Q: The target is a thioesterase superfamily protein from Streptococcus ferus, possibly one domain of it: MILFSKPFKALPQHSARSQGSGGLDVLATPSLVAFMENVAYDFLEKQLDAGQTSVGVSLDLEHLAPTKIGRTIKVNLLEHSQEGRKNHFSLEAFDGDKRIGKALHTRVCVDHQRFLEQLN

The starting antibody Fv has these heavy (HC) and light (LC) chains: VH: QVQLVQSGAEVKKPGSSVKVSCKASGGTFSDYAYSWVRQAPGQGLEWMGWIIPDVDLTNYAQKFQGRVIITADESSNTAYMELNSLKSEDTAVYYCAKLNLELVEPTGYLEPIEMDIWGQGTMVTVSS VL: DIVLTQTPLSLPVSLGDQASISCRSSQSLDGGKFPRYIHWYLQKPGQSPKLLIYKTSNRYSGVPDRFSGSGSGTDFTLKISRVEAEDLGVYFCSQFEGYYPWTFGAGTKLELK

Predicted complex (target, then binder):
């Protein structure tokens, strides 16, 4: 059962070459991480009250297959659970019918202003 | 230019199903999303859902969740809307419309935005 | 869900008049988290709706410049600087939230006095 899903186009700036994470013009692992984090962030942000947001703590990705630049990737949020302010997510990514990644991700809900003040 | 041609009018009994087709021409079918909107006689517009065929991604209005199935067939450039368990209040003109997809940089995600080209509409009458 | 309230529901005019149609959303569309937009459609009798204004203020291709859209927050307006006979019909506002429900206002009928 899919809780939420978003499509992402793999742009030239998302390539391993452009990201500096590899030498090929294929979708970079850090770019796939960013797509997957965005889906979890977006899902949670729409449920949070004004003045609240979430910050990423970890994302454990298995990048299972390469993807050409120009392809559209579908990222699916499969599971969401809460433990206090911690939120746990399970995600998968597809290029067509091919699963190209799976991930576990943790985010923490925070007060936007208070979080930024702690950085000072 | 994209054109959308829908299947013809239908008369249905309560409890039955209807499947309306929407054939696209004049563009690349998988470059767009397709939305379904209905209008009961003398009433306003009611959004039902959309599909992004390229990734087989659907989004349904909560009112129709569990009753509506939106599909697409890329080989025939056709989107479909199936509405199940029909009631008399489902009597309406059903429209398909093309949704443009906006690429949101730098993240790369695709977002359905506006319905710019509409089909001619399909009248579905539900009566006993 | 976001509810859109259009006023007036009926707007009698004479040809050449200015016309102004209001669309008020139940929540601010300037949230900053995600883009939200008002779109405006005209439906003439017996016809499919046609897009006039997208993303609040952009005229769709072929739409005369006598049509303009504006607004922010909860308050949005469609203006017609000089009404012509082909402008008569029902105007709908709609709001977009990508992966969330798309909603329409109830419509405003622009008709001759």
């Amino acid at each position: 059962m899919i809780l939420f899903s978003k499509p992402f186009k793999a742009l030239p700036q998302h390539s391993a070459r452009s990201q500096g994470s590899g030498g090929l013009d294929v979708l970079a692992t850090p770019s796939l991480v960013a797509f997957m984090e965005n889906v979890a962030y977006d899902f949670l942000e729409k449920q949070l009250d004004a003045g609240q947001t979430s910050v990423g703590v970890s994302l454990d990705l298995e990048h299972l297959a390469p993807t050409k630049i120009g392809r559209t990737i579908k990222v699916n949020l499969l599971e969401h659970s809460q433990e206090g302010r911690k939120n746990h997510f399970s995600l998968e990514a597809f290029d067509g019918d091919k699963r190209i990644g799976k991930a576990l991700h943790t985010r923490v809900c925070v007060d936007h202003q208070r979080f930024l003040e702690q950085l000072n | 230019q994209v054109q959308l041609v829908q299947s013809g009018a239908e008369v249905k009994k309560p409890g039955s199903s209807v499947k309306v087709s929407c054939k696209a021409s004049g563009g690349t079918f998988s470059d767009y999303a397709y939305s379904w909107v209905r209008q009961a006689p003398g009433q306003g517009l009611e959004w039902m859902g959309w599909i992004i065929p390229d990734v087989d991604l659907t989004n349904y209005a909560q009112k129709f969740q569990g009753r509506v199935i939106i599909t697409a067939d890329e080989s025939s450039n056709t989107a479909y809307m199936e509405l199940n368990s029909l009631k008399s209040e489902d009597t309406a003109v059903y429209y398909c419309a093309k949704l443009n997809l906006e690429l949101v940089e730098p993240t790369g995600y695709l977002e359905p935005i506006e319905m710019d080209i509409w089909g001619q509409g399909t009248m579905v009458t539900v009566s006993s | 869900d976001i509810v859109l309230t259009q006023t007036p529901l009926s707007l009698p005019v004479s040809l050449g008049d200015q016309a102004s149609i209001s669309c008020r959303s139940s929540q601010s569309l300037d949230g900053g988290k995600f883009p939200r937009y008002i779109h405006w459609y005209l439906q003439k009798p017996g016809q499919s709706p046609k897009l006039l204004i997208y993303k609040t203020s952009n005229r769709y291709s072929g739409v005369p410049d006598r049509f303009s859209g504006s607004g922010s927050g909860t308050d949005f307006t469609l203006k017609i600087s000089r009404v012509e006979a082909e402008d008569l019909g029902v105007y709908f506002c709609s709001q977009f939230e990508g992966y969330y429900p798309w909603t329409f206002g109830a419509g405003t009928k622009l008709e001759l006095k």

How does it sit?

A: The structures and effects on binding are all a model's predictions, not measurements. Numbering is sequential along each chain, and residues without HC or LC belong to the target.

CDR-H3 runs along a target strand, with backbone hydrogen bonds from HC G108 to K9 and HC L110 to P7. CDR-H2 covers S5 and P7, plus T72 and K74 on another strand. LC K33 and LC F34 meet the helix bearing D42, E45 and K46. This design is the first template, and any trial that improves on the template replaces it.

Q: The first trial is LC Y100Q, in CDR-L3, where the tyrosine rests against K46. What happens?

A: The modelled interface improves, and the change enters the template. Glutamine still lies against K46, while LC F34 loses touch with D42. A flexible polar side chain may suit this charged helix, though the contacts show no clear gain.

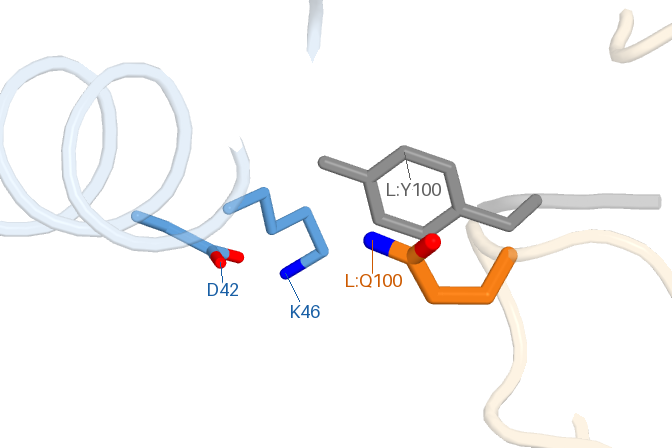
LC Y100Q near target D42 and K46, with the old side chain gray, the new one orange and target residues blue. The close-ups each come from a single predicted structure, whose polar contacts are dashed; only those that persist from model to model count as bonds in the text.

Q: What about HC L57A? This CDR-H2 leucine lies across S5, K6, P7 and K74.

A: The modelled interaction gets weaker. Alanine only grazes S5 and K74, and some light-chain contacts go too. A methyl group is probably too short to bridge the strands.

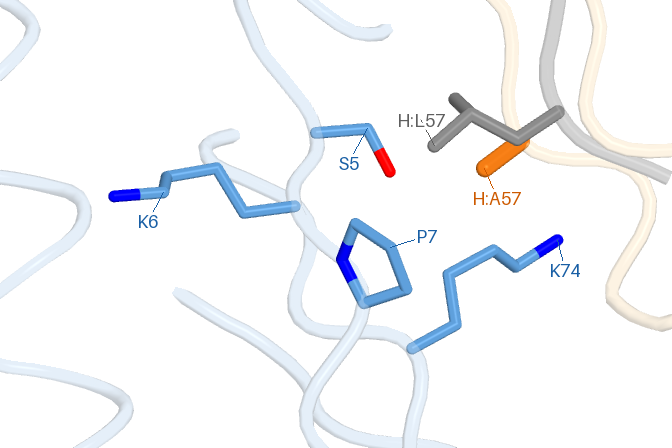
HC L57A with target S5, K6, P7 and K74.

Q: Next is HC A33L + HC P106S. The CDR-H1 alanine makes no lasting target contact, and the CDR-H3 proline has a backbone hydrogen bond to H14.

A: The pair is predicted to be very damaging. Neither new residue holds the target, and HC E105 trades its L11 contact for a backbone bond to Q13. Proline may brace the loop, but the bulkier leucine could also be responsible.

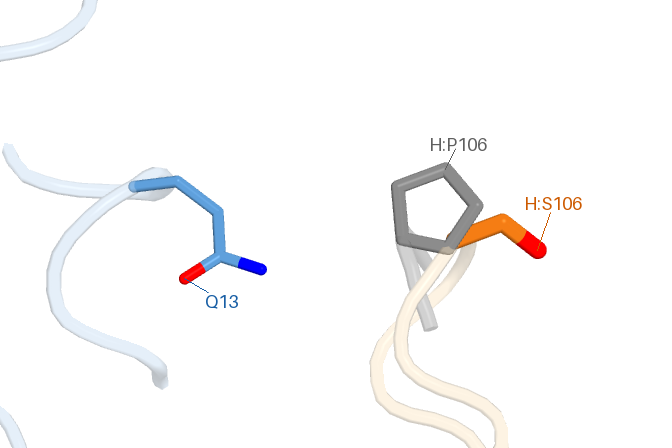
HC P106S beside target Q13.

Q: And HC L57A + LC W102V? The leucine spans the strands, while the CDR-L3 tryptophan stays off the target.

A: The modelled interface deteriorates sharply. Alanine merely brushes S5 and P7, valine makes no contact, and HC L110 loses its backbone bond to P7. The loss exceeds that from alanine alone, so the valine may add to it in this setting.

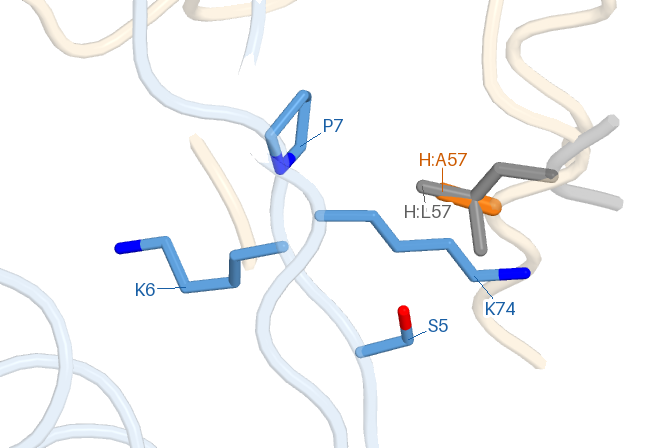
HC L57A amid target S5, K6, P7 and K74.

Q: How does HC I52V + HC D56N fare? In CDR-H2, the isoleucine skims P7 and the aspartate skims K74.

A: The modelled interaction gets stronger, and both changes join the template. Valine sits clear of the target, while asparagine gains a backbone hydrogen bond with K74. The loop may settle better against that strand, though neither change is tested alone.

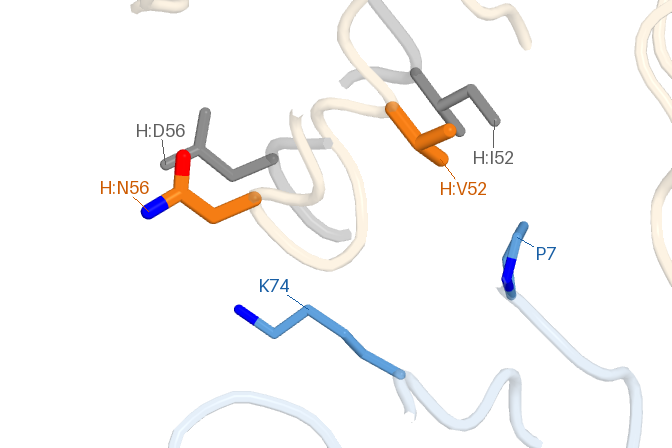
HC D56N and HC I52V with target P7 and K74.

Q: What does HC L57A do on this template, where the leucine still covers S5, K6, P7 and K74?

A: It is predicted to be severely damaging. Alanine keeps only K74, HC Y109 leaves K6 and P7, and HC L103 leaves L11. The leucine's bulk apparently helps seat CDR-H3 as well.

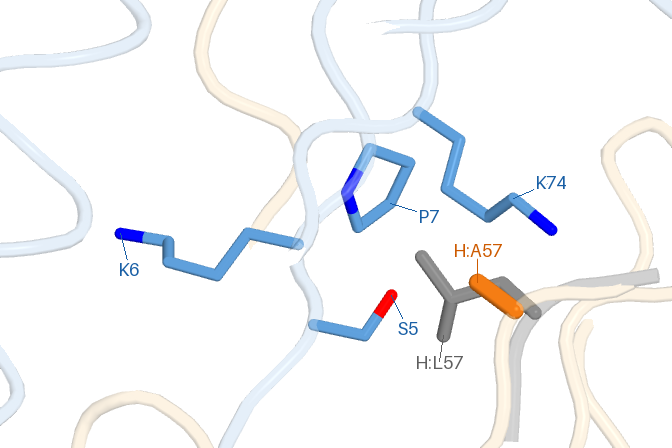
HC L57A facing target S5, K6, P7 and K74.

Q: Then comes HC N100K + LC F96Q, at CDR-H3 and CDR-L3 positions without lasting target contacts.

A: The modelled interface deteriorates. Neither replacement reaches the target, and LC Y99 slips off K46. The contacts explain little, but the original residues may support the loops from within.

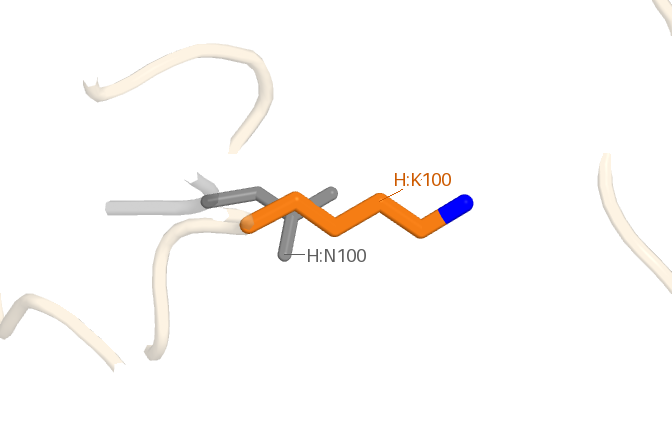
HC N100K, with no target residue close enough to show.

Q: What of HC L57T + HC Y109F? The leucine bridges the strands, and the CDR-H3 tyrosine lies along K6, P7 and F8.

A: Predicted binding is much weaker. Threonine reaches only K74, phenylalanine keeps K6 and F8, and HC V55 loses its hold on K74. Shortening the leucine is again a likely cause, though the missing hydroxyl may matter too.

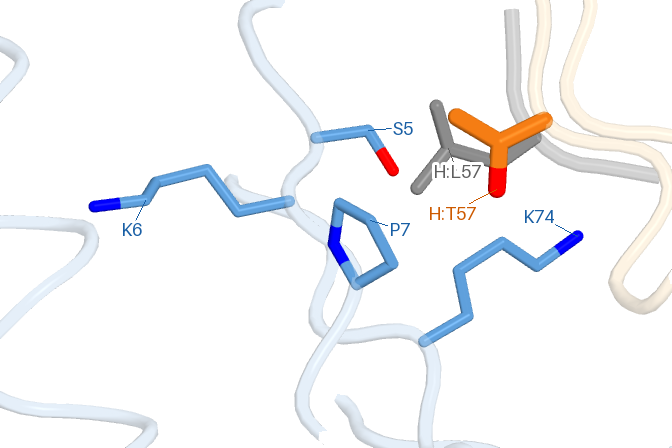
HC L57T with target S5, K6, P7 and K74.

Q: Consider HC D54R + HC G108V. The CDR-H2 aspartate lightly touches T72, and the glycine pairs with the backbone of K9.

A: Together they are predicted to be highly damaging. The model cannot place the antibody reliably, so the new contacts are unknown. Valine could crowd the backbone pairing, or arginine could be repelled near K74.

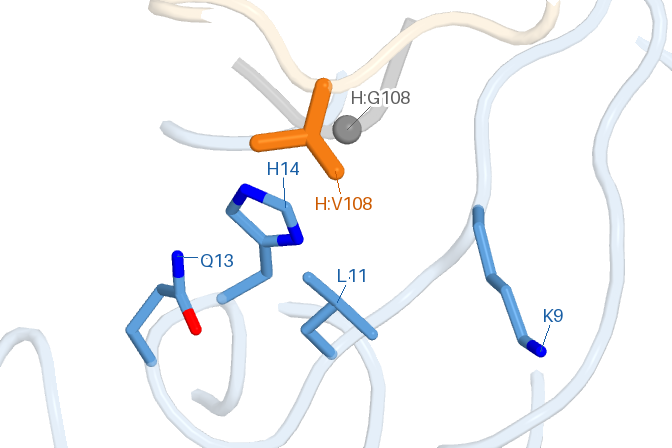
HC G108V with target K9, L11, Q13 and H14.

Q: And HC P106T + LC K33F? The proline's backbone bonds to H14. The CDR-L1 lysine forms a salt bridge with E45 and hydrogen bonds to the backbone of D49 and Q52.

A: The modelled interaction weakens. Threonine only grazes H14, and phenylalanine lies against Y41 instead. An aromatic ring cannot replace the lysine's polar bonds, although losing the proline may contribute.

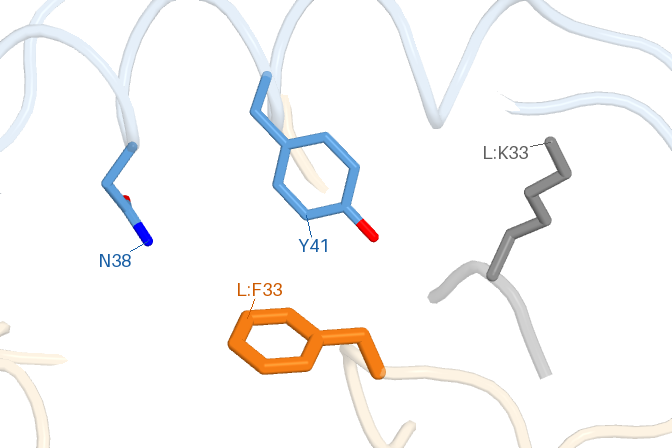
LC K33F near target N38 and Y41, with the old binder laid onto the new pose.

Q: How about HC D54L + HC G108P, replacing the aspartate beside T72 and the glycine paired with K9?

A: The modelled interface deteriorates greatly. Leucine rests against T72, and proline keeps the K9 bond while meeting L11, H14 and F35. However, HC P106 loses H14 and HC E105 loses L11. The added contacts may come at the price of a distorted loop, though the aspartate's removal could also count.

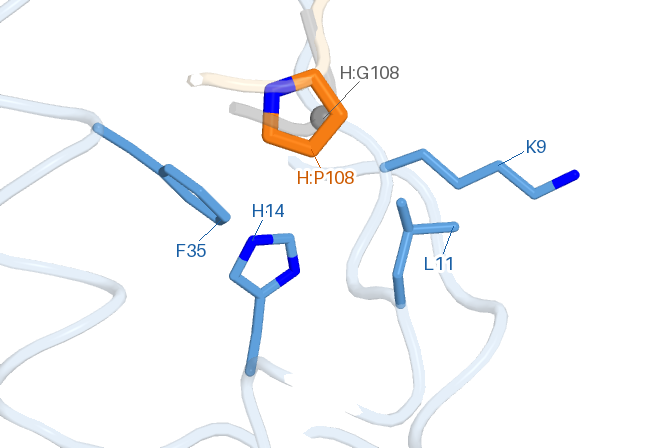
HC G108P with target K9, L11, H14 and F35.

Q: Next is HC L110N + LC Y99R. The leucine touches P7 and pairs with its backbone, while the CDR-L3 tyrosine contacts F4, F43 and K46.

A: Predicted binding weakens drastically, and no dependable arrangement emerges. Both changes put polar groups against largely nonpolar partners, and arginine brings positive charge near K46. Either might be the cause.

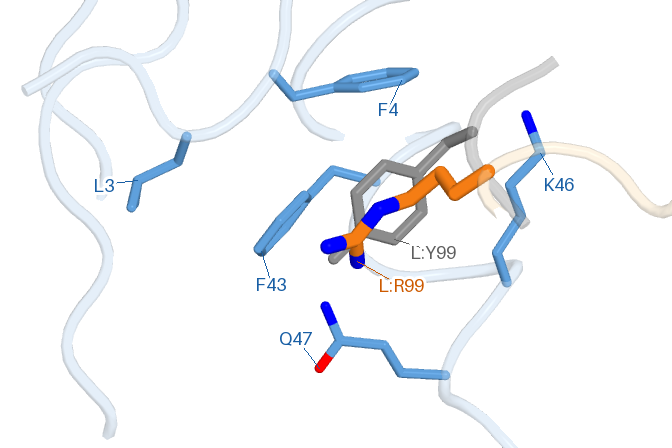
LC Y99R with target L3, F4, F43, K46 and Q47.

Q: What happens with HC L103Y + HC Y109R? This CDR-H3 leucine touches L11, and the tyrosine covers K6, P7 and F8.

A: These changes are predicted to be very damaging, and the binding position becomes uncertain. Tyrosine may be too large beside L11, and arginine may be unwelcome near K6 and K9.

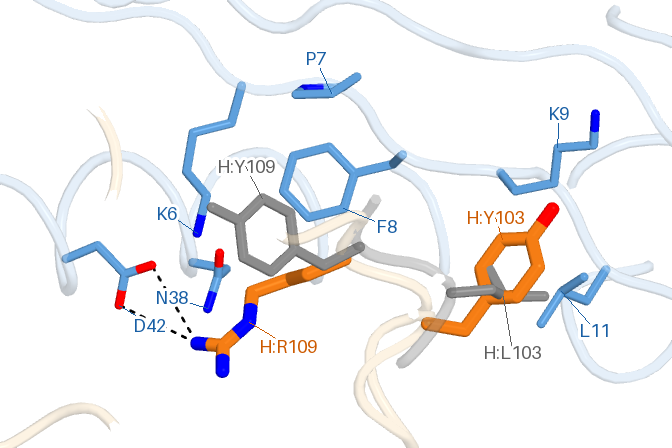
HC Y109R and HC L103Y with target K6, P7, F8, K9, L11, N38 and D42.

Q: And HC I113T + LC W102V, in CDR-H3 and CDR-L3? Neither original residue keeps contact with the target.

A: The combination is predicted to be advantageous and is carried into the template. Both new residues stay off the target, but LC E97 gains a salt bridge with K46, despite nearing the like-charged D42. LC Y99 shifts from F4 and K46 to P7. The smaller side chains may let the loops resettle. Since the valine also appeared in a damaging pair, its effect may depend on context.

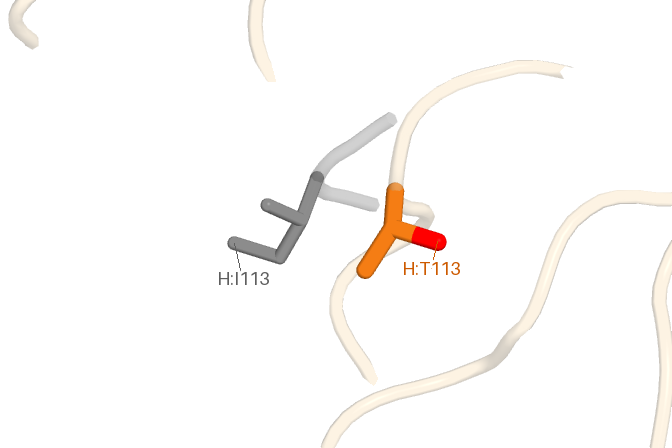
HC I113T, with no target residue near enough to draw.

Q: What about HC L57I + LC F34Y? The leucine spans the strands, and the CDR-L1 phenylalanine lies against D42, E45 and K46.

A: The modelled interaction gets far weaker. Isoleucine keeps the leucine's partners, but tyrosine only brushes K6, N38 and D42. The LC K33 salt bridge and the HC N56 bond to K74 disappear. The added hydroxyl may dislodge CDR-L1, while isoleucine's different branching may disturb CDR-H2.

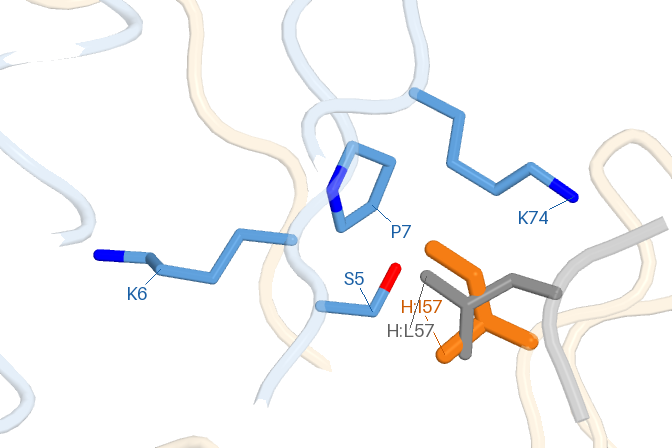
HC L57I with target S5, K6, P7 and K74.

Q: How does HC D54N + HC L57T do? The aspartate now hydrogen bonds to T72, and the leucine covers S5, K6, P7 and K74.

A: The modelled interface deteriorates badly. Asparagine just skims T72, threonine retains only S5, and the LC E97 salt bridge goes. This fits a need for leucine's reach, though the lost T72 bond may share the blame.

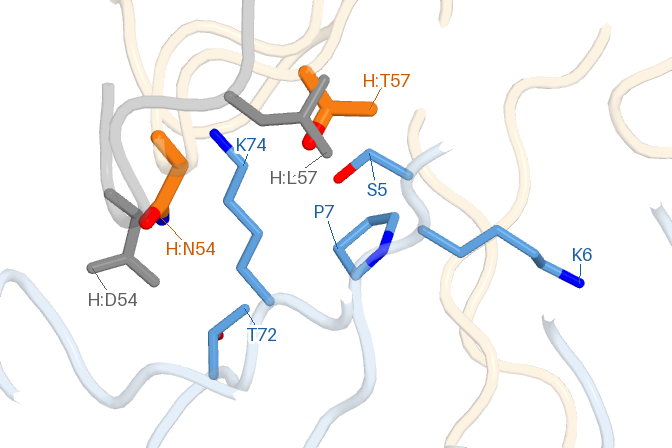
HC L57T and HC D54N with target S5, K6, P7, T72 and K74.

Q: And HC L103W, where the leucine rests against L11?

A: This change alone is predicted to be severely damaging, leaving no trustworthy placement. As with tyrosine, a large ring probably does not fit here.

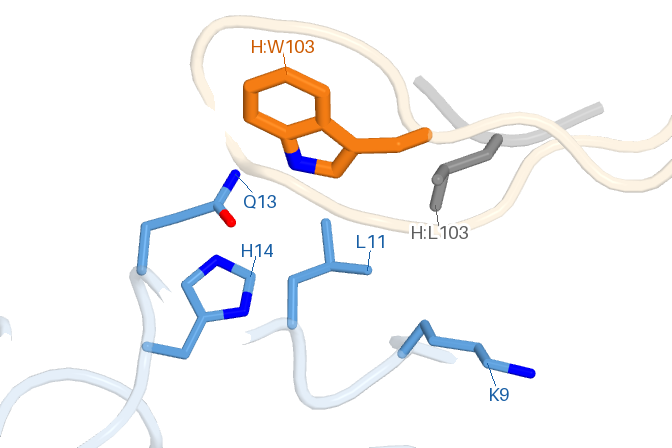
HC L103W near target K9, L11, Q13 and H14.

Q: Which design comes out best overall?

A: The template carrying HC I52V + HC D56N + HC I113T + LC Y100Q + LC W102V. Its modelled interface is confident and much improved over the start.

Its sequence is: VH: QVQLVQSGAEVKKPGSSVKVSCKASGGTFSDYAYSWVRQAPGQGLEWMGWIVPDVNLTNYAQKFQGRVIITADESSNTAYMELNSLKSEDTAVYYCAKLNLELVEPTGYLEPTEMDIWGQGTMVTVSS VL: DIVLTQTPLSLPVSLGDQASISCRSSQSLDGGKFPRYIHWYLQKPGQSPKLLIYKTSNRYSGVPDRFSGSGSGTDFTLKISRVEAEDLGVYFCSQFEGYQPVTFGAGTKLELK

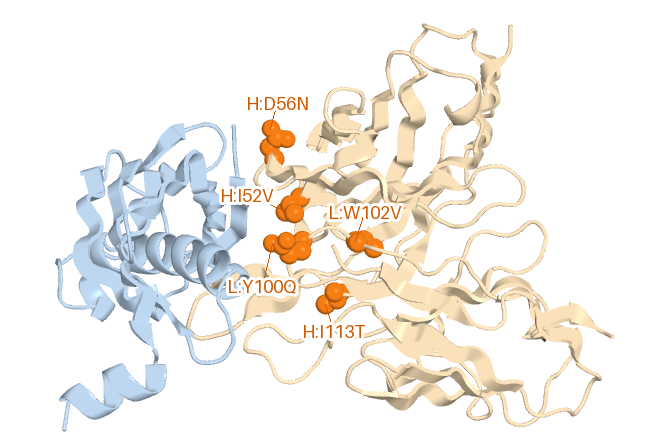
The whole final complex, with the target pale blue, the binder pale orange and side chains that differ from the start as orange spheres.

Q: What does this target want from a binder?

A: The predictions favor backbone pairing with P7 and K9 through HC L110 and HC G108, with leucine at HC 57 across the strands and at HC 103 beside L11. Single changes support those last two leucines directly. Evidence from paired changes also favors keeping HC G108, HC P106, the HC Y109 ring and the HC D54 bond to T72, with asparagine at HC 56 near K74.

At the charged helix, they favor lysine at LC 33 for E45, phenylalanine at LC 34, and LC E97 and LC Q100 toward K46. They argue against shortening HC L57, putting large rings at HC 103 and, less certainly, adding arginine near the target's lysines. Smaller residues just behind the interface can be advantageous, while extra contacts that displace existing ones need not be.